Designing a minibinder against 6-carboxy-5,6,7,8-tetrahydropterin synthase

How does a small protein grip a surface where charged and greasy groups sit side by side? This site on 6-carboxy-5,6,7,8-tetrahydropterin synthase is built from strands and loops that mix glutamates and lysines with methionine, isoleucine, leucine and phenylalanine. Covering the nonpolar groups is generally favorable, but any charge or backbone amide stripped of water along the way needs a new partner.

The target sequence: MKICIDGWKSGLTFSSAHFLPDYSNCSRLHGHTYAVHVVIEGEVSSGILIDFRIVKEKIREIIGKIDHKVIISSEGMLEIKKGKEIEIRYKDRRYVIPEEDCVLLPIFSSSAENLATYILDEFLKLIDKKNIRKIEIGVDEGYGQGAWAKWEK

The starting binder, 90 residues long: GTYRNKFAESEDGRLIKLRRYEDDDKPPATLFIFDGNRRVKITLPYKSDDDIIAAVRANIDEIRRQLPAYAGMSPEEIIALVRKFIKAIN

Folding the sequences together gives this model.
């Protein structure tokens, strides 16, 4: 059994700002509206594989902490001073942003690939996987482009 | 809590990063050792620079296992690299 949730159609979206050090135009502070797609495969238990409401609720819980924030990759190349403000340094660039406008994620960089992996890892903590064989999380940066992360039992 | 991280690149492009908290009730510091997008993350009590050396020494096998660029280095070579990092951040 396989279920699919389209993030754009289901409203599993968030808007955030970020930058990718050393990636040309992506190295400047800029924003996207992101969508989160979910594909789950496994065996039916008690008439369903998993409740769509539960899947959407858990994804909204994760992305709600990221939405309307500047995503800061805390486990990569950025030099960070965390206090009432977040000061970020990388090479010749410096940003100072109120702490409340940032979300620090334990990722190497805020690429679509790393965001998909992060959201997948957080989602795995929130669900019962007993009858689930495979989970895929897609993260789109606007329409037409994105990255996918996969977990298999 | 509040923290500041510092990092240094060795002569051969190896990256090491230290995150430590400035609060009175300081949680453990975190040392990151990178090999490209791979990293080993080591939690340590940070009272002095010797804590960094002790933490690396205790995790040599993990560093060599997880990071291909370190797999061929002796424990002594890895410690020497970390001593250079400590000098660079002081």
């Amino acid at each position: 059994m396989k279920i699919c949730i389209d993030g754009w159609k289901s409203g599993l979206t968030f808007s955030s700002a970020h930058f990718l050090p050393d990636y040309s135009n992506c190295s400047r502070l800029h924003g996207h509206t992101y969508a989160v797609h979910v594909v789950i495969e496994g065996e039916v238990s008690s008439g369903i594989l998993i409740d769509f409401r539960i899947v959407k609720e858990k994804i909204r819980e994760i992305i709600g902490k990221i939405d309307h924030k500047v995503i800061i990759s805390s486990e990569g190349m950025l030099e960070i001073k965390k206090g009432k403000e977040i000061e970020i340094r990388y090479k010749d660039r410096r940003y100072v942003i109120p702490e409340e406008d940032c979300v620090l994620l334990p990722i190497f960089s805020s690429s679509a690939e790393n965001l998909a992996t992060y959201i997948l890892d957080e989602f795995l903590k929130l669900i019962d996987k007993k009858n689930i064989r495979k989970i895929e999380i897609g993260v789109d940066e606007g329409y037409g482009q994105g990255a996918w992360a996969k977990w298999e039992k | 809590g509040t923290y500041r991280n510092k990092f240094a690149e060795s002569e051969d492009g190896r990256l090491i990063k230290l995150r430590r908290y400035e609060d009175d009730d300081k949680p453990p510091a975190t040392l990151f050792i990178f090999d490209g997008n791979r990293r080993v993350k080591i939690t340590l009590p940070y009272k002095s620079d010797d804590d960094i050396i002790a933490a690396v020494r205790a995790n040599i096998d993990e560093i060599r296992r997880q990071l291909p660029a370190y797999a061929g280095m002796s424990p002594e070579e890895i410690i020497a690299l970390v001593r250079k990092f400590i000098k660079a951040i002081n």

All structures and changes in binding described here come from computation, and none has been measured. Every mutation is in the binder, and each mutant is compared with the current lead, which at first is the starting binder.

1. F7->L + A80->E gives a large predicted gain in binding. In the binder's first strand, F7 lies against target E79. Leucine keeps that contact, reaches target M77 and adds a hydrogen bond from its backbone to E79, so the smaller side chain may let the strand settle closer. Binder position 80, in the second helix, has no lasting target contact as either alanine or glutamate. The contacts point to L7, but neither mutation is tested alone. Both enter the current lead.

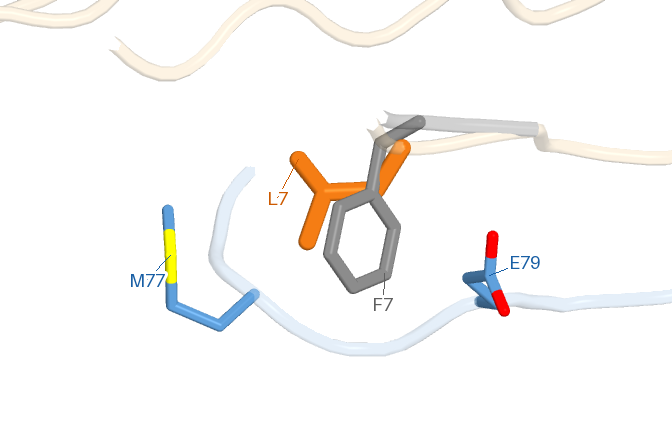
F7->L beside target M77 and E79, with the old side chain in gray, the new one in orange and target residues in blue. In every panel, a dashed line is a polar contact in that particular model; the text goes by what most predictions agree on, which may be fewer bonds.

2. Y3->L is predicted to bind far worse. Y3, also in the first strand, rests against target I80 and K82 and pairs its backbone with that of K82. With leucine, the binder cannot be placed reliably on the target, so there are no new contacts to interpret. A broad ring plausibly covers these target side chains better than a short, branched one. The current lead keeps Y3.

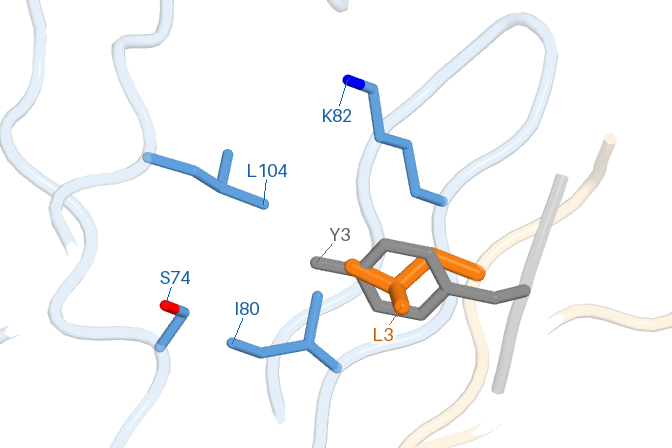
Y3->L with target S74, I80, K82 and L104.

3. L44->P is predicted to improve binding. This position lies in a binder loop, and neither residue keeps contact with the target, so the contacts do not explain the gain. Proline restricts the backbone and might steady the loop in a useful shape. P44 joins the current lead.

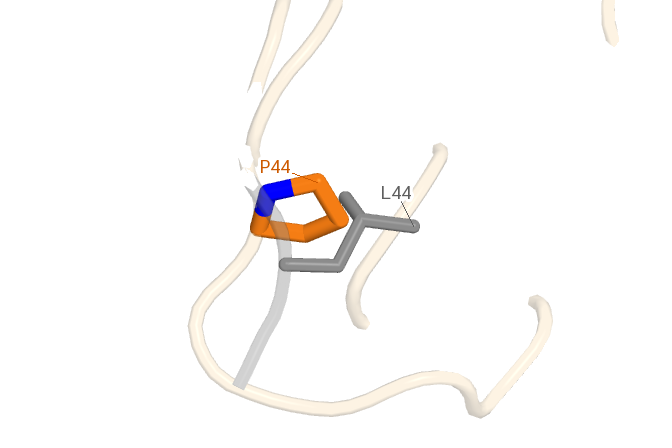
L44->P, with no target residue near enough to draw.

4. L15->Q leaves predicted binding about the same. From the binder's second strand, both side chains touch target M77; glutamine's methylene groups can presumably stand in for part of leucine. Elsewhere, hydrogen bonds from binder G1 to target K82 and from binder R19 to the backbone of target S74 disappear without evident cost. L15 stays.

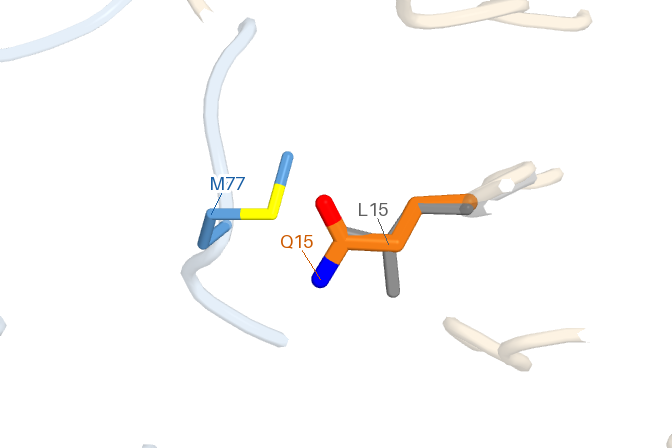
L15->Q next to target M77.

5. R39->Y brings a large predicted loss. R39, in the binder's fourth strand, lies along target E75, forms a salt bridge with it and hydrogen-bonds to the target backbone at E75 and P106. The tyrosine mutant yields no trustworthy model of the complex. Tyrosine lacks arginine's positive charge and its spread of hydrogen-bond donors, which probably makes it a poor match for a carboxylate flanked by carbonyls. R39 is retained.

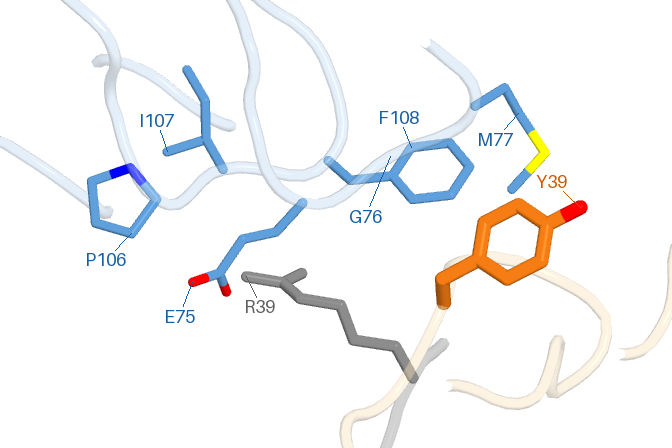
R39->Y laid onto the earlier design's pose, among target residues including E75, P106 and F108.

6. Y3->L, now in the lead that carries P44, again makes predicted binding much weaker. This time the contacts can be read: leucine keeps the backbone pairing and contact with target K82 but loses target I80. Binder L7 also leaves target M77, and the hydrogen bonds of binder G1 and R19 to target K82 and S74 go. A new salt bridge from binder R19 to target E75 and a contact from binder R39 to target F108 do not compensate. Backbone pairing alone seems insufficient at this position, and Y3 remains.

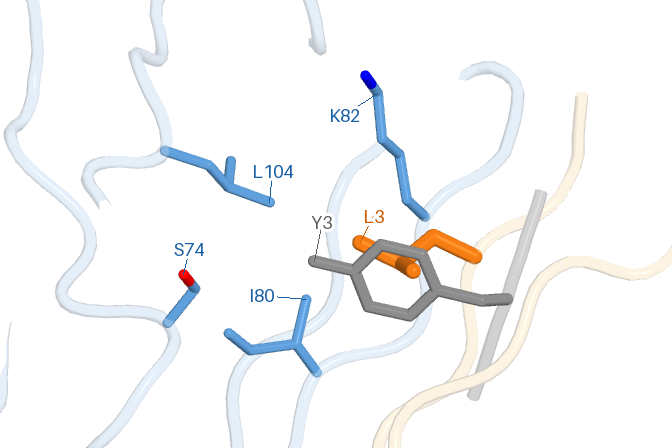
Y3->L in the P44 background, with target S74, I80, K82 and L104.

7. With N5->S, predicted binding is stronger. N5, in the first strand, touches target E79 and I80 and pairs backbone to backbone with I80. Serine gives up the packing but keeps the pairing and adds another hydrogen bond to the I80 backbone. Its short side chain holds a hydroxyl close to the main chain, which may suit the narrow space between paired strands. S5 is carried forward.

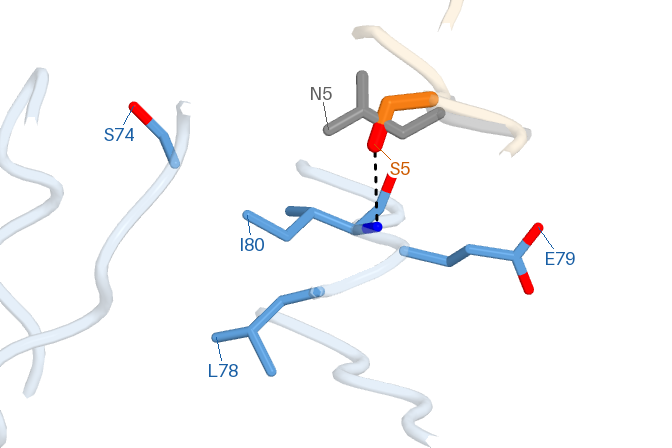
N5->S with target S74, L78, E79 and I80.

8. R19->K + F34->V is predicted to impair binding severely. R19, in the second strand, only grazes target S74 and E75, whereas F34, in the third, spreads across target E75, G76, M77 and F108. Neither replacement holds a steady contact. Binder Y3 also loses target I80, S5 loses its added hydrogen bond, and binder N37 parts from target F108. Removing the ring is the likelier cause, although this pair cannot separate the two effects. Neither mutation is kept.

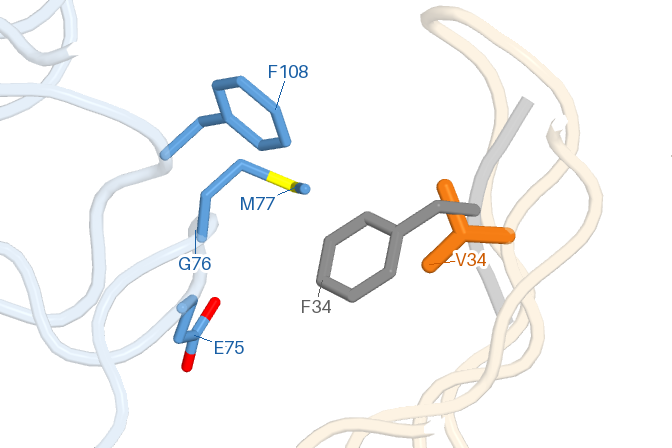
F34->V facing target E75, G76, M77 and F108.

9. G1->Y makes no appreciable difference to predicted binding. The binder's first residue hydrogen-bonds to target K82 through its backbone, whether it is glycine or tyrosine. Such a bond needs no particular side chain, and the added ring finds no partner. The current lead keeps G1.

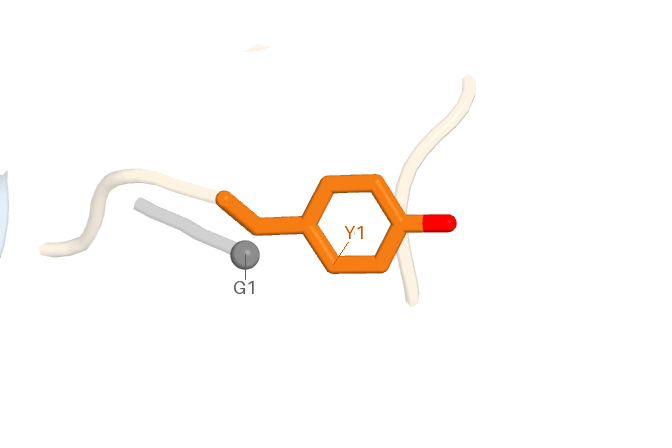
G1->Y, with no target residue close enough to be shown.

10. S5->K + K17->Y is predicted to bind much worse. S5 bonds to the backbone of target I80, while K17, from the second strand, donates hydrogen bonds to the target backbone at S74, G76 and L78. The mutant's position on the target is too uncertain to describe. Tyrosine probably cannot gather those loop carbonyls as an ammonium group does, and a long lysine at position 5 may crowd the paired strands. Either or both could be responsible, and both are dropped.

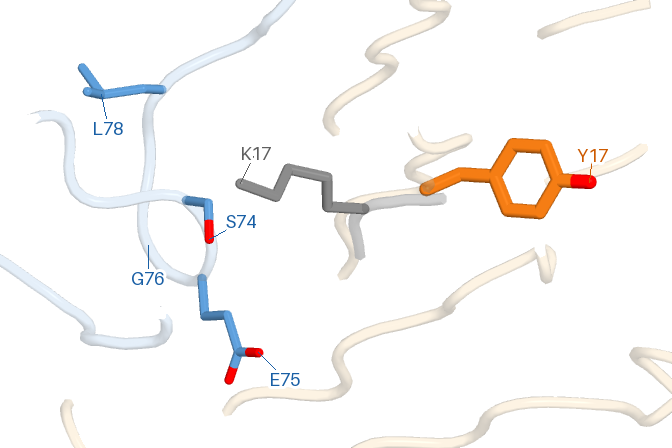
K17->Y superimposed on the earlier design's pose, with target S74, E75, G76 and L78.

11. F34->V on its own produces a large predicted loss. Where phenylalanine covers target E75, G76, M77 and F108, valine merely brushes F108. Binder N37 loses target F108 and binder K41 no longer lies against target E75, though binder K6 picks up target E79. Valine appears too short to span this patch, and that alone could account for the outcome of mutant 8. F34 stays.

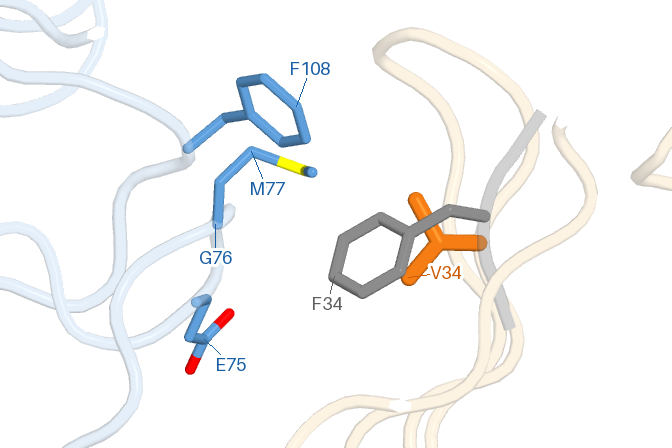
The single mutation F34->V, with target E75, G76, M77 and F108.

12. For R4->S + R39->F, predicted binding is far weaker. In the first strand, serine keeps R4's contact with target K81 and removes a close approach of two positive charges. At binder position 39, phenylalanine only skims target E75 and F108, giving up the E75 salt bridge and the bond to the target P106 backbone. Binder F34 loses E75 as well. Read alongside mutant 5, this suggests that a ring cannot replace R39, though S4 may contribute. The current lead is unchanged.

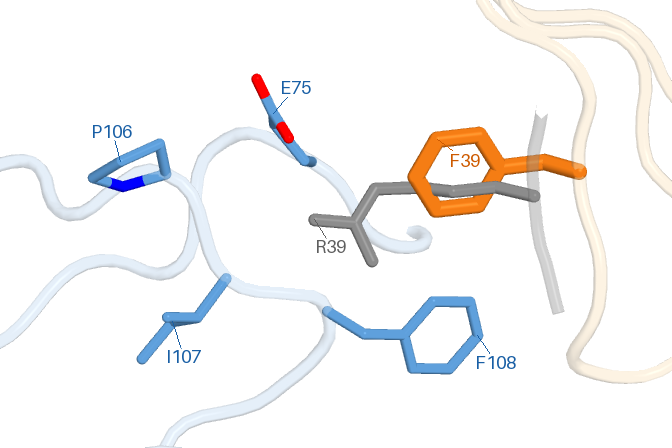
R39->F with target E75, P106, I107 and F108.

13. Y3->W + R4->V is predicted to bind about as well as the current lead. Tryptophan preserves the contacts with target I80 and K82, including the backbone pairing, and extends to target L104. Valine still touches target K81, without the like charge, while binder G1 loses its bond to K82. The result fits a preference for an aromatic ring at position 3, although opposing effects of the two mutations could cancel. Neither is adopted.

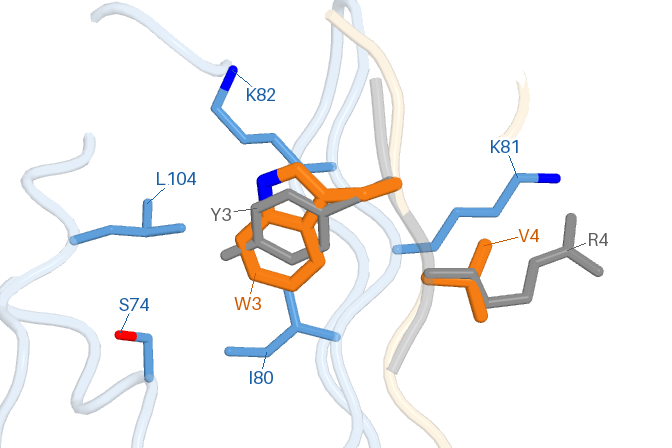
Y3->W + R4->V with target S74, I80, K81, K82 and L104.

14. R4->F + R19->S leads to a large predicted loss. Phenylalanine maintains contact with target K81, serine loses R19's faint touch on target S74 and E75, and binder G1 no longer bonds to target K82. These small changes do not explain so large an effect, especially as the G1 bond also vanishes in neutral mutants. R19 is never changed alone, so its role remains open. R4 and R19 both stay.

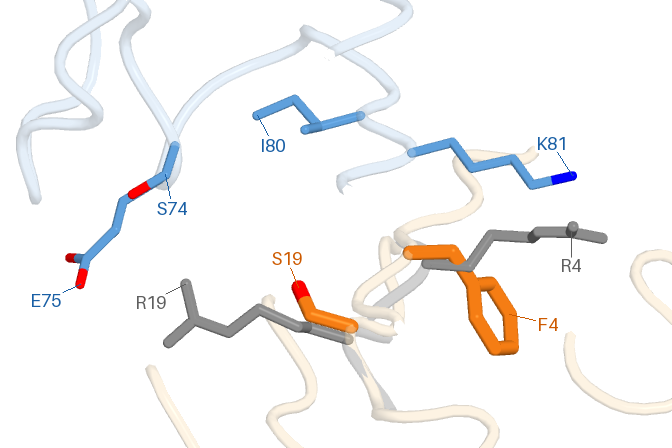
R4->F + R19->S with target S74, E75, I80 and K81.

15. L15->V has essentially no effect on predicted binding. Valine meets target M77 just as leucine and glutamine do, so this contact seems tolerant of modest changes in size and polarity. The current lead retains leucine.

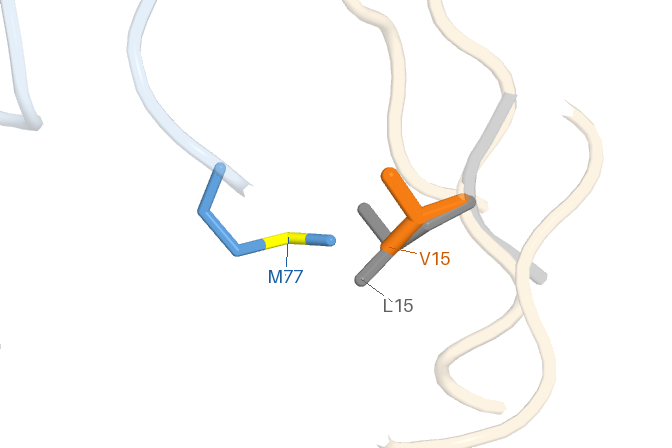
L15->V beside target M77.

16. After N37->L, predicted binding is about unchanged. This binder loop residue leans on target F108 in both forms. Leucine might seem the more natural partner for a phenyl ring, but it adds no new contact, and perhaps the spot is too exposed to reward a greasier side chain. N37 is kept.

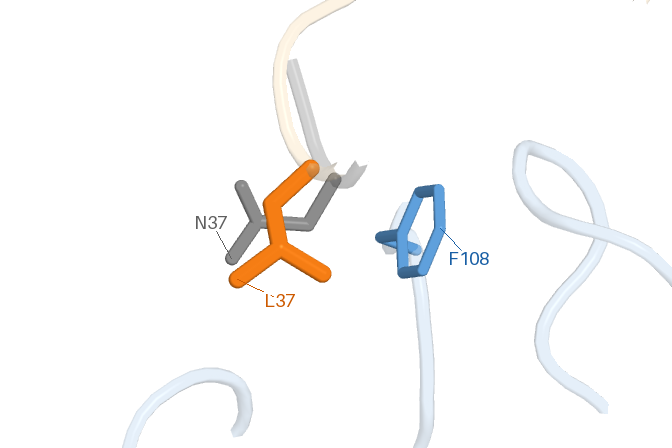
N37->L against target F108.

The best design overall is mutant 7, which carries N5->S + F7->L + L44->P + A80->E. It is predicted to bind far better than the starting binder, and its interface is modelled with confidence.

Its sequence: GTYRSKLAESEDGRLIKLRRYEDDDKPPATLFIFDGNRRVKITPPYKSDDDIIAAVRANIDEIRRQLPAYAGMSPEEIIELVRKFIKAIN

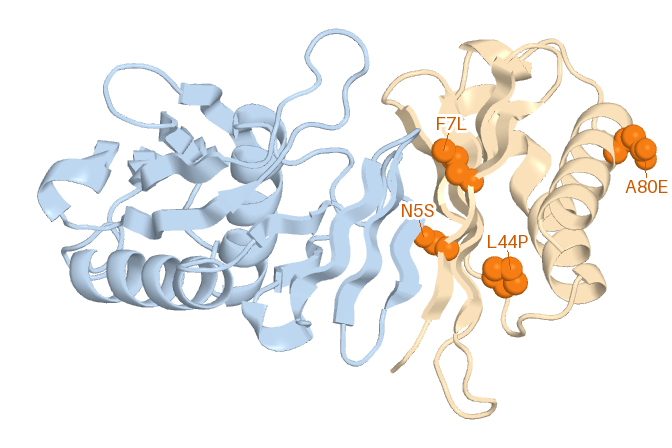
The whole final complex, with the target in pale blue, the binder in pale orange and the side chains that differ from the start as orange spheres.

What does this target want? The predictions favor a binder whose first strand pairs with the target backbone at I80 and K82, with an aromatic ring at binder position 3 and a small hydrogen-bonding serine at 5. They also favor leucine at 7, against target M77 and E79, although its gain is seen only together with binder E80. Proline at 44 helps without touching the target.

Around the target's loops, the favored binder lays a large ring, F34, across target E75, G76, M77 and F108, and meets the polar groups with positive donors. Binder R39 pairs with target E75 and the P106 backbone. Binder K17 bonds to the loop backbone, and binder F32 and K41 also meet E75, though none of these three is tested alone. Binder positions 1, 15 and 37 accept the substitutions tried without predicted benefit. The predictions argue against trading the rings at 3 and 34 for smaller aliphatic side chains, replacing R39 with an aromatic residue, or making the paired changes S5->K + K17->Y and R4->F + R19->S.